Q: What chemical problem does this site pose?

A: The target, from a bacterial NAD(P)-dependent oxidoreductase of the SDR family, presents a strand flanked by helices and loops. A binder has to satisfy backbone hydrogen-bonding groups and cover greasy side chains while accommodating the charges around them. All structures and binding effects here are model predictions, with no assay behind them.

Q: These are the starting sequences.

Target: MGKLDGKVALITGGAAGIGRQTALLFAKEGAKVVITDISEEEGHKVLQEIKEINKDALFVKHDVSKEEDWKNVVSETTLHCKMKCNS

Binder, a 94-residue minibinder: PRRGVVIELTDEEEPPPDDSAFGDYAIAIIFDPETNDIYLILPPRGEVSERDMRRLARRLLRRLRRIIKRLNPRARFKLVDEDDDPADLVVVAQ

This is the structural model for those sequences.
Amino acid sequence: MGKLDGKVALITGGAAGIGRQTALLFAKEGAKVVITDISEEEGHKVLQEIKEINKDALFVKHDVSKEEDWKNVVSETTLHCKMKCNS
Amino acid sequence: PRRGVVIELTDEEEPPPDDSAFGDYAIAIIFDPETNDIYLILPPRGEVSERDMRRLARRLLRRLRRIIKRLNPRARFKLVDEDDDPADLVVVAQ
């Protein structure tokens, strides 16, 4: 039983480095993980690693310098959380 | 180990965030749909100066507060020191 079971985690820069390590840790703790990164290729590679731990995972392309991308990322994360919670 | 960090937010304290700086950090945001709590976890302090981490957190919280409150008015924002184990998060009520 993970300490983050039932929670949704959004990690920016999740395709590499500390972001990737954090995403894997949160998935191991039971969180539904949403990673974001500007690199779609690297993001999808890490997404597959996360799904081996917790199938409820999502990747969203995210340019953190653009406010509209933040709005989209938050909306996708919130929608992901609400849809899972309504089941 | 720390239990949490309270970051003061003011309407007039800082200019709008410079979003380009977010690209150098891995920022984690945890949404708890049961409590409507939202946790912000900052990078380890040893790799980023505390001043830069606090500036980044303030920018992110202002941005996120506007966006998230429109989608979920009951959201409660909490900041967690990255030195804490994320699985042992300490909640600081707003």

How do they meet?

A: The binder's first strand pairs with the target's V8, L10 and T12, and its second helix lies against the target's W70 and V74. Mutations are all in the binder, and each mutant is compared with the parent, the best design so far.

Q: What does R to F at position 63, in the second helix, do?

A: Predicted binding is about unchanged, so the parent stays. The ring rests against the target's E67 and W70, as arginine does, and minor contact changes elsewhere bring no net gain.

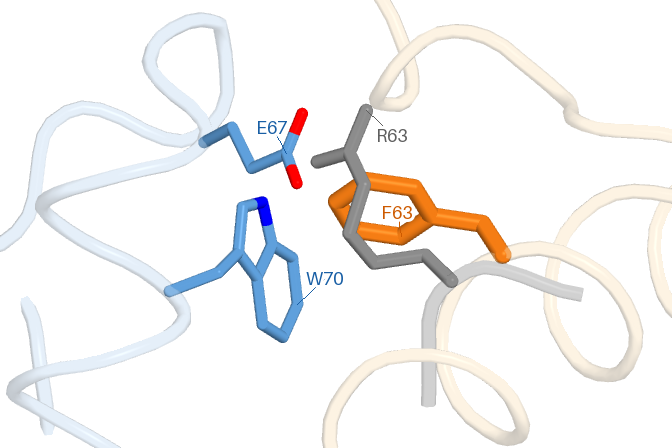
R to F at position 63 beside target E67 and W70, with the old side chain gray, the new one orange and target residues blue. In every panel, a dashed line is a polar contact in that particular model; the text counts only contacts that most of the models share.

Q: And A to W at position 87, in the third helix?

A: It makes little predicted difference and is dropped. Both residues touch the target's K3, so the extra bulk seems to find nothing useful to cover.

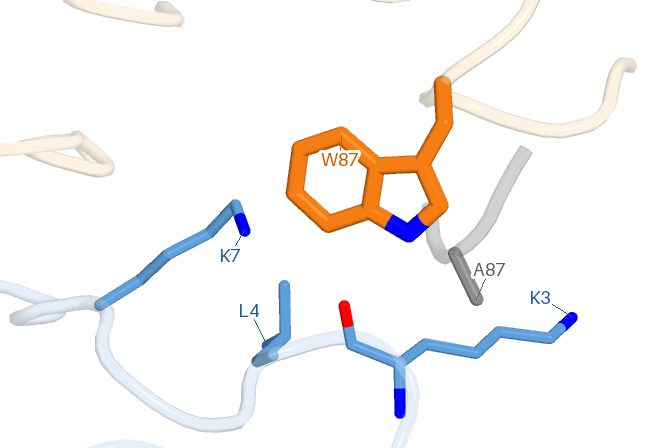
A to W at position 87 near target K3, L4 and K7, with the old binder overlaid on the new pose.

Q: What about P to F at position 43, in the second strand?

A: This is predicted to boost binding, and the mutant becomes the parent. Proline has no stable target contact, whereas phenylalanine reaches the target's I18 and T22, plausibly covering their nonpolar surface. The binder's I27 also gains contact with the target's W70, and its R45 hydrogen-bonds to the backbone of the target's G13.

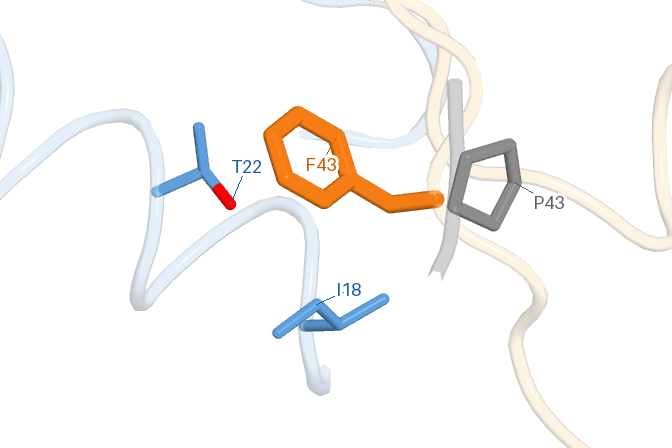
P to F at position 43, with target I18 and T22.

Q: D to S at position 19, in a loop?

A: The mutation is predicted to diminish binding and is discarded. Either residue touches the target's S65. The losses lie elsewhere: the binder's P33 leaves the target's C81 and C85, and its R66 loses a salt bridge to the target's E67. The local contact does not explain this.

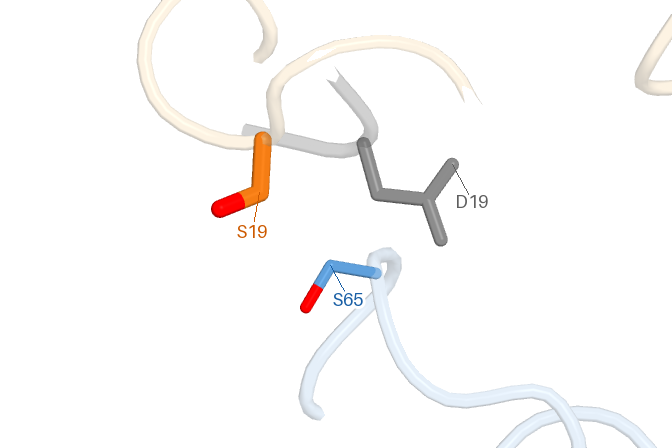
D to S at position 19 by target S65, with the old binder overlaid on the new pose.

Q: How does F to Q at position 43 fare?

A: Predicted binding holds level, and F43 stays. Glutamine still touches the target's I18 and now hydrogen-bonds to its T22. Reaching these residues apparently matters more than being aromatic.

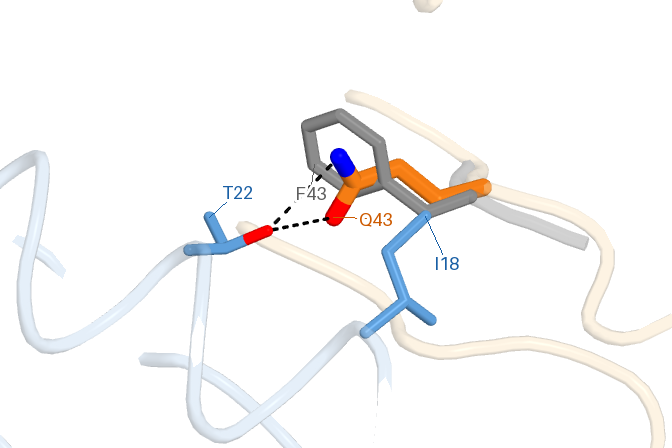
F to Q at position 43, with target I18 and T22.

Q: Take A to E at position 28, I to R at 29 and I to L at 67 together.

A: They are predicted to diminish binding sharply, and none is kept. In the parent, A28 meets the target's F26, I29 pairs with its L10, and I67 covers its W70, K71 and V74. The mutant cannot be placed reliably. Putting charges into a nonpolar stretch of strand is a plausible cause, but no mutation is isolated.

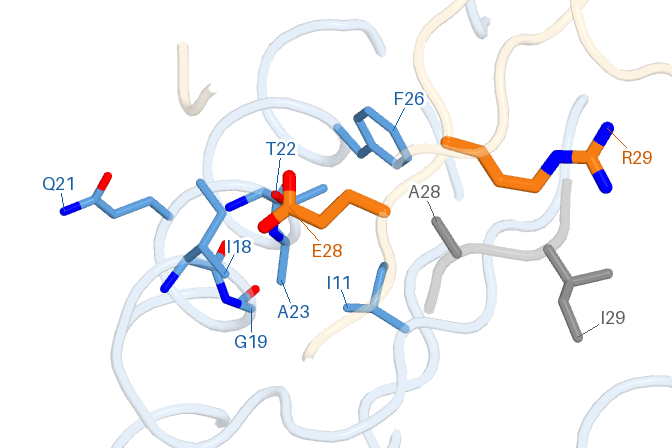
I to R at position 29 and A to E at 28, overlaid on the parent's pose near target I11, I18, T22 and F26.

Q: What does R to M at position 63 give?

A: A predicted boost to binding, making this the parent. Methionine touches the target's E67 and W70, just as arginine and phenylalanine do, so the contacts alone do not explain it. Perhaps a flexible, uncharged chain fits the tryptophan better than either a charged chain or a rigid ring.

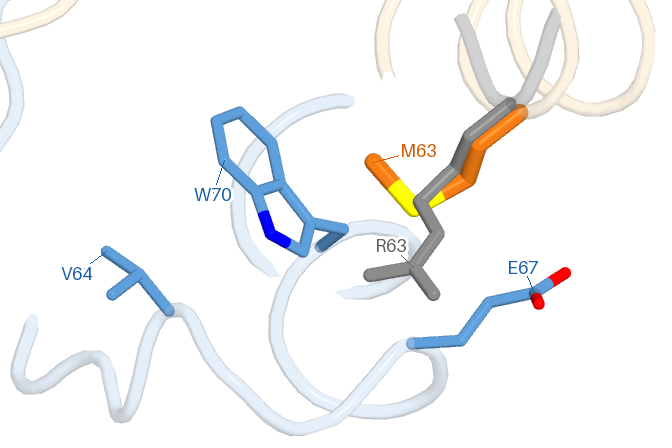
R to M at position 63, with target V64, E67 and W70.

Q: F to M at position 22, G to N at 23 and P to D at 33?

A: The combination leaves predicted binding much the same and is set aside. In the first helix, M22 retains contact with the target's V64 and adds its W70, while N23, like glycine, only grazes V64. Loop residue 33 trades a faint touch on the target's G6 and K7 for one on K82. Individual effects could cancel.

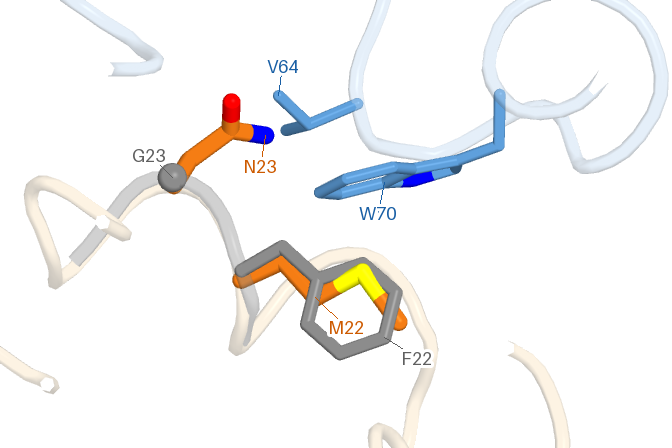
F to M at position 22 and G to N at 23, with target V64 and W70.

Q: L to Y at position 71, late in the second helix?

A: No real change is predicted, so leucine stays. Tyrosine keeps the contact with the target's V74 and extends to its S75, suggesting spare room but little reward for filling it.

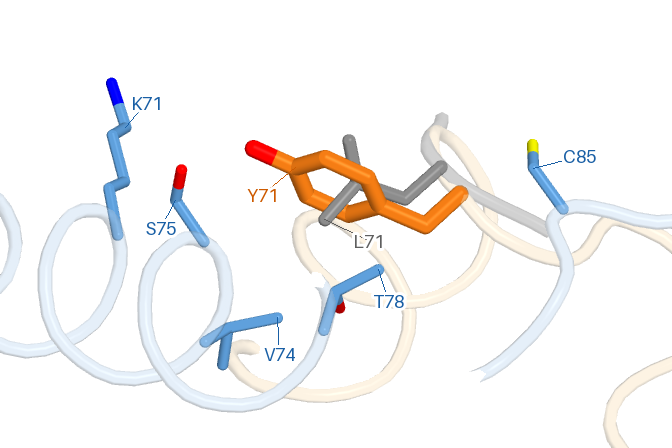
L to Y at position 71, with target K71, V74, S75 and T78.

Q: What about P to V at position 17, G to R at 23 and I to L at 29?

A: Together they are predicted to boost binding, and all enter the parent. Loop residue 17, previously without a stable contact, now brushes the target's S65, K66 and E67. Where glycine only grazes the target's V64, R23 lies against it, forms a salt bridge with the target's D63 and hydrogen-bonds to its S65. L29 preserves isoleucine's backbone pairing and side-chain contact with the target's L10. Arginine is a tempting explanation, but the credit belongs to the set.

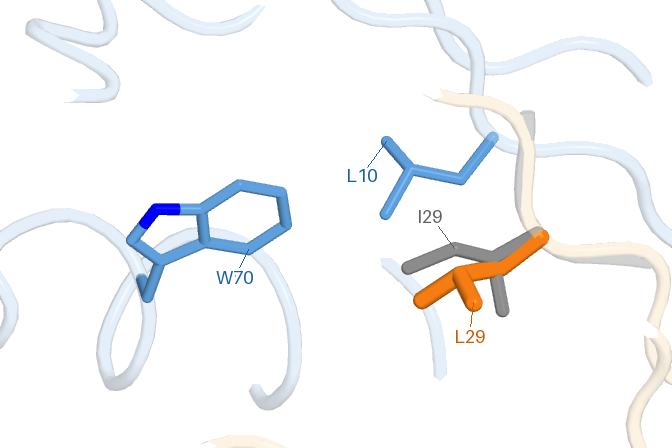
I to L at position 29, with target L10 and W70.

Q: N to I at position 72, in the loop after the second helix?

A: The predicted effect is neutral, and it is not adopted. Isoleucine reaches the target's T78 where asparagine has no lasting partner, but this peripheral contact seems to add little.

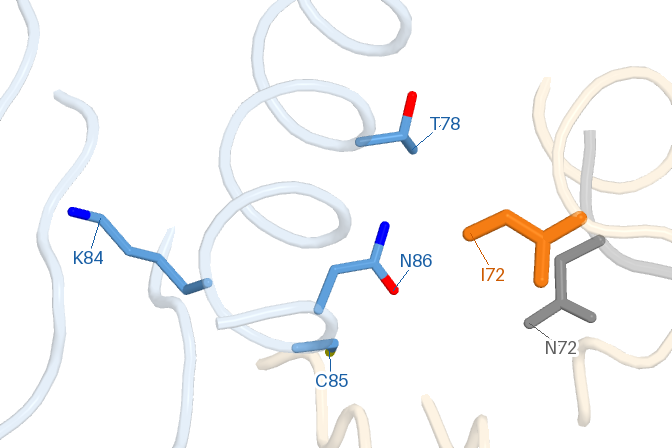
N to I at position 72, with target T78, K84, C85 and N86.

Q: P to F at position 33?

A: Binding is expected to stay about the same, so proline remains. The ring replaces glancing contacts with the target's G6 and K7 by firmer ones with its V8 and C81. More contact need not mean a better design.

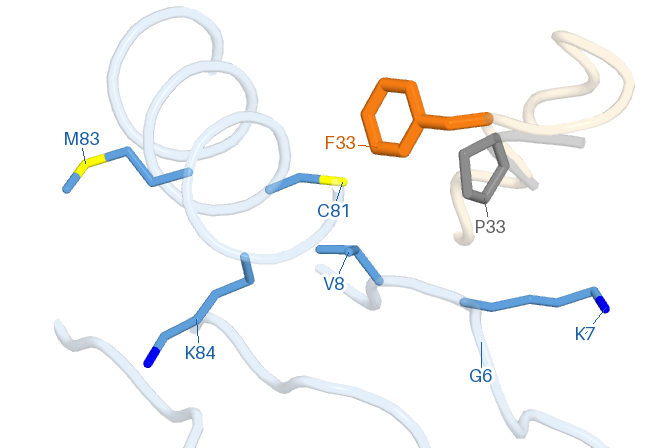
P to F at position 33, with target G6, K7, V8 and C81.

Q: L to E at position 60, in the second helix?

A: This is predicted to diminish binding greatly and is rejected. Leucine lies against the target's W70, while glutamate has no stable partner, probably because a carboxylate is costly to bury against an aromatic ring. The binder's R23 also loses its contacts, and its R70 comes near the target's like-charged K71.

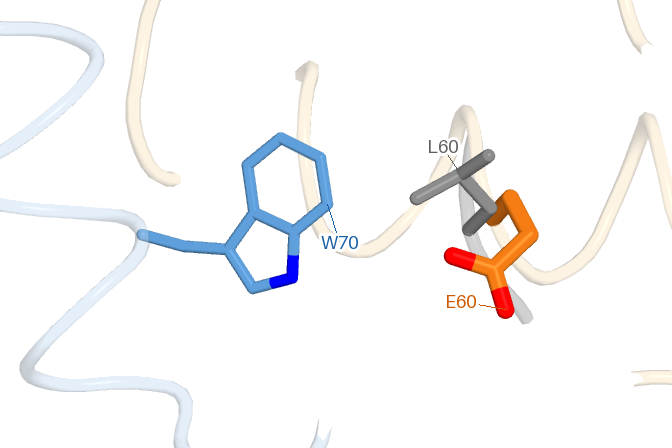
L to E at position 60, with target W70.

Q: I to P at position 41, in the second strand?

A: Predicted binding is steeply diminished, and the parent stands. Only a light touch on the target's F26 disappears, which hardly explains it. Proline lacks a backbone NH and may disrupt the binder's own sheet.

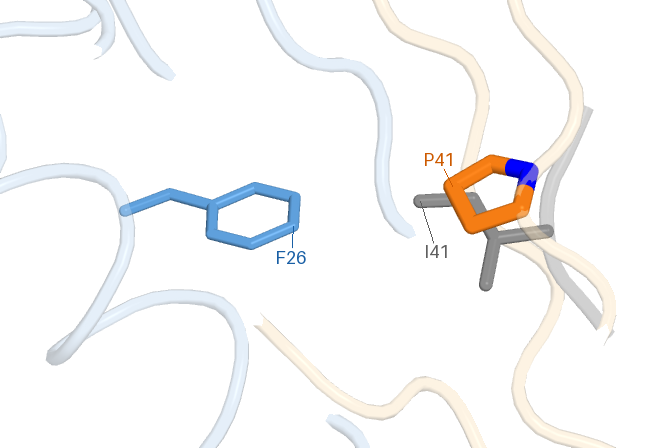
I to P at position 41, with target F26.

Q: M to N at position 63?

A: Asparagine is predicted to diminish binding, so methionine stays. Short and polar, it seems unable to span the gap, and the contacts with the target's E67 and W70 vanish. The binder's I67 also leaves W70, and its A28 leaves the target's F26.

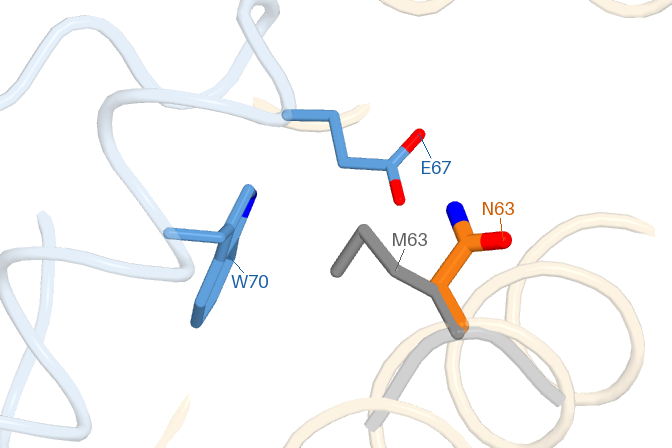
M to N at position 63, with target E67 and W70.

Q: A to F at position 26, in the first strand?

A: The prediction is diminished binding, and alanine is retained. Alanine skims the target's T12, I18 and G19, whereas the ring presses on I18 and G19. The binder's F43 then loses the target's I18 and T22, and its A28 loses the target's F26. The added bulk appears to crowd out useful neighbors.

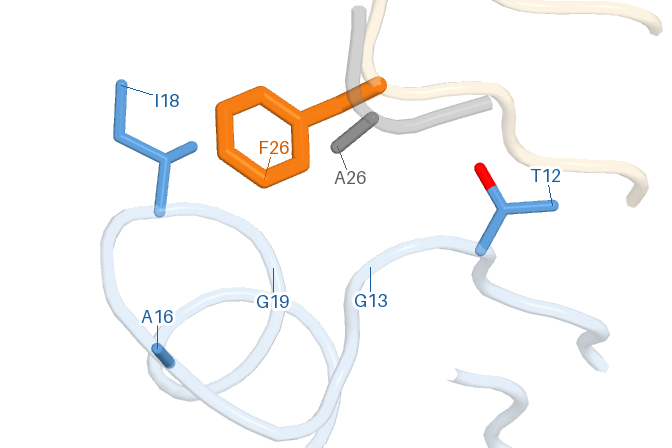
A to F at position 26, with target T12, G13, A16, I18 and G19.

Q: F to V at position 22, L to Q at 64 and L to H at 89?

A: This set is predicted to diminish binding severely and is discarded. In the parent, F22 covers the target's V64, L64 meets its W70, and L89 in the third helix brushes its L4. No dependable arrangement emerges for the mutant. Lost nonpolar surface may be responsible, though the blame cannot be divided.

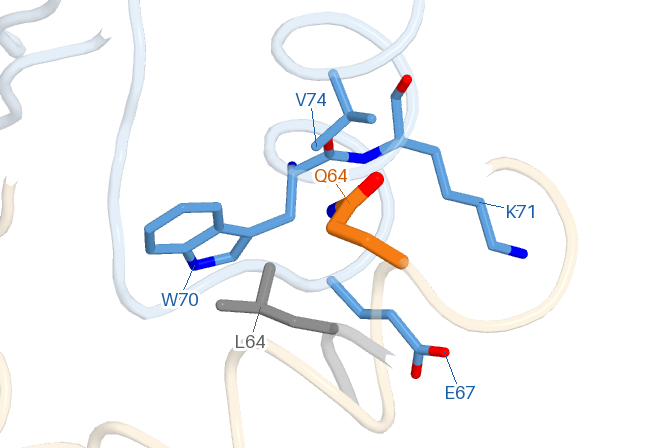
L to Q at position 64, with target E67, W70, K71 and V74.

Q: F to H at position 22 alone?

A: Binding is predicted to be much diminished, so F22 stays. Histidine scarcely reaches the target's V64, the binder shifts, and its R23 loses the target's D63, V64 and S65. The binder's R70 also approaches the target's K71. Since methionine is tolerated in an earlier combination, this position probably needs nonpolar bulk more than a ring.

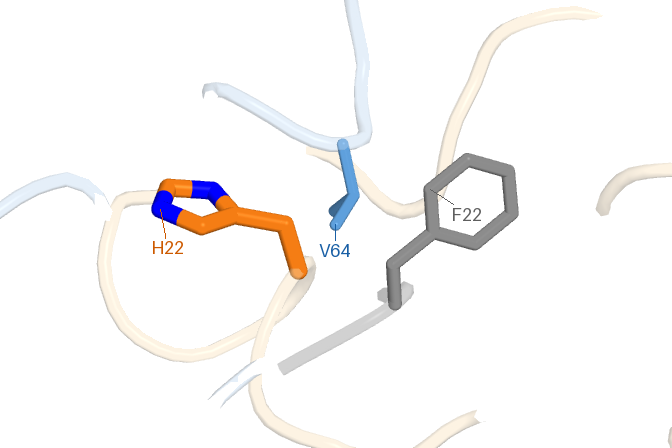
F to H at position 22 by target V64, with the old binder overlaid on the new pose.

Q: F to N at position 43, I to Y at 67 and I to V at 68?

A: These are predicted to diminish binding and are not kept. N43 holds the target's I18 but loses its T22. Y67 gives up the target's W70 and V74, still touching its K71 and hydrogen-bonding to its E67. V68 preserves contact with the target's V74. New polar contacts, including a salt bridge from the binder's R59 to E67, apparently fail to repay the lost packing, but the mutations cannot be separated.

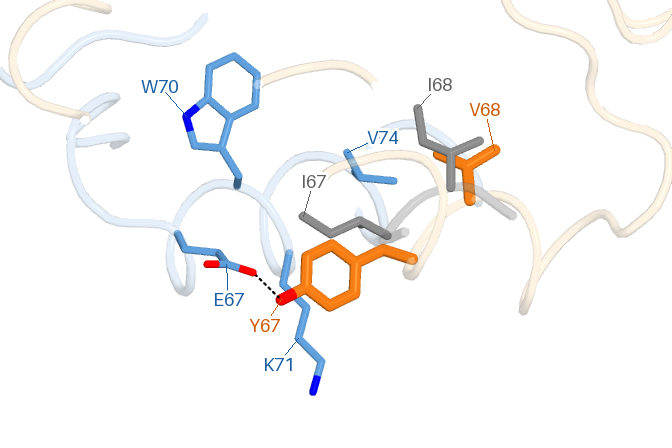
I to Y at position 67 and I to V at 68, with target E67, W70, K71 and V74.

Q: Which design is best overall?

A: The one carrying V17, R23, L29, F43 and M63. It is predicted to bind far better than the start, with a confidently modelled interface.

Final binder: PRRGVVIELTDEEEPPVDDSAFRDYAIALIFDPETNDIYLILFPRGEVSERDMRRLARRLLRMLRRIIKRLNPRARFKLVDEDDDPADLVVVAQ

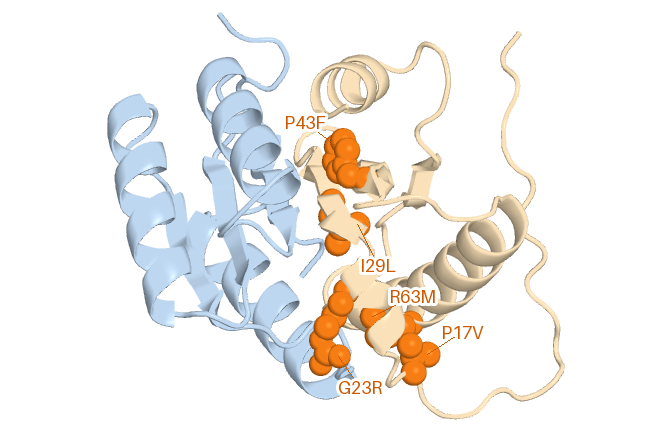
The whole final complex, with the target pale blue, the binder pale orange and side chains that differ from the start as orange spheres.

Q: What does this target want from a binder?

A: The predictions favor a paired strand with nonpolar packing on both sides. Binder residues I27, L29 and F31 hydrogen-bond to the backbone of the target's T12, L10 and V8, while A28 and I30 meet its F26. The binder's L60, M63, L64 and I67 surround the target's W70, with flexible methionine preferred at 63. Position 22 favors a large nonpolar residue against the target's V64, and 43 a side chain that reaches its I18 and T22, such as phenylalanine or glutamine.

Around the rim, the binder's R23, D32, R66 and D88 complement the target's D63, K7, E67 and K3, though their separate contributions are unknown. The predictions disfavor glutamate at binder position 60, asparagine at 63, histidine at 22, serine at 19, proline at 41 and bulk at 26, and they offer little reward for larger side chains at 33, 71 or 87.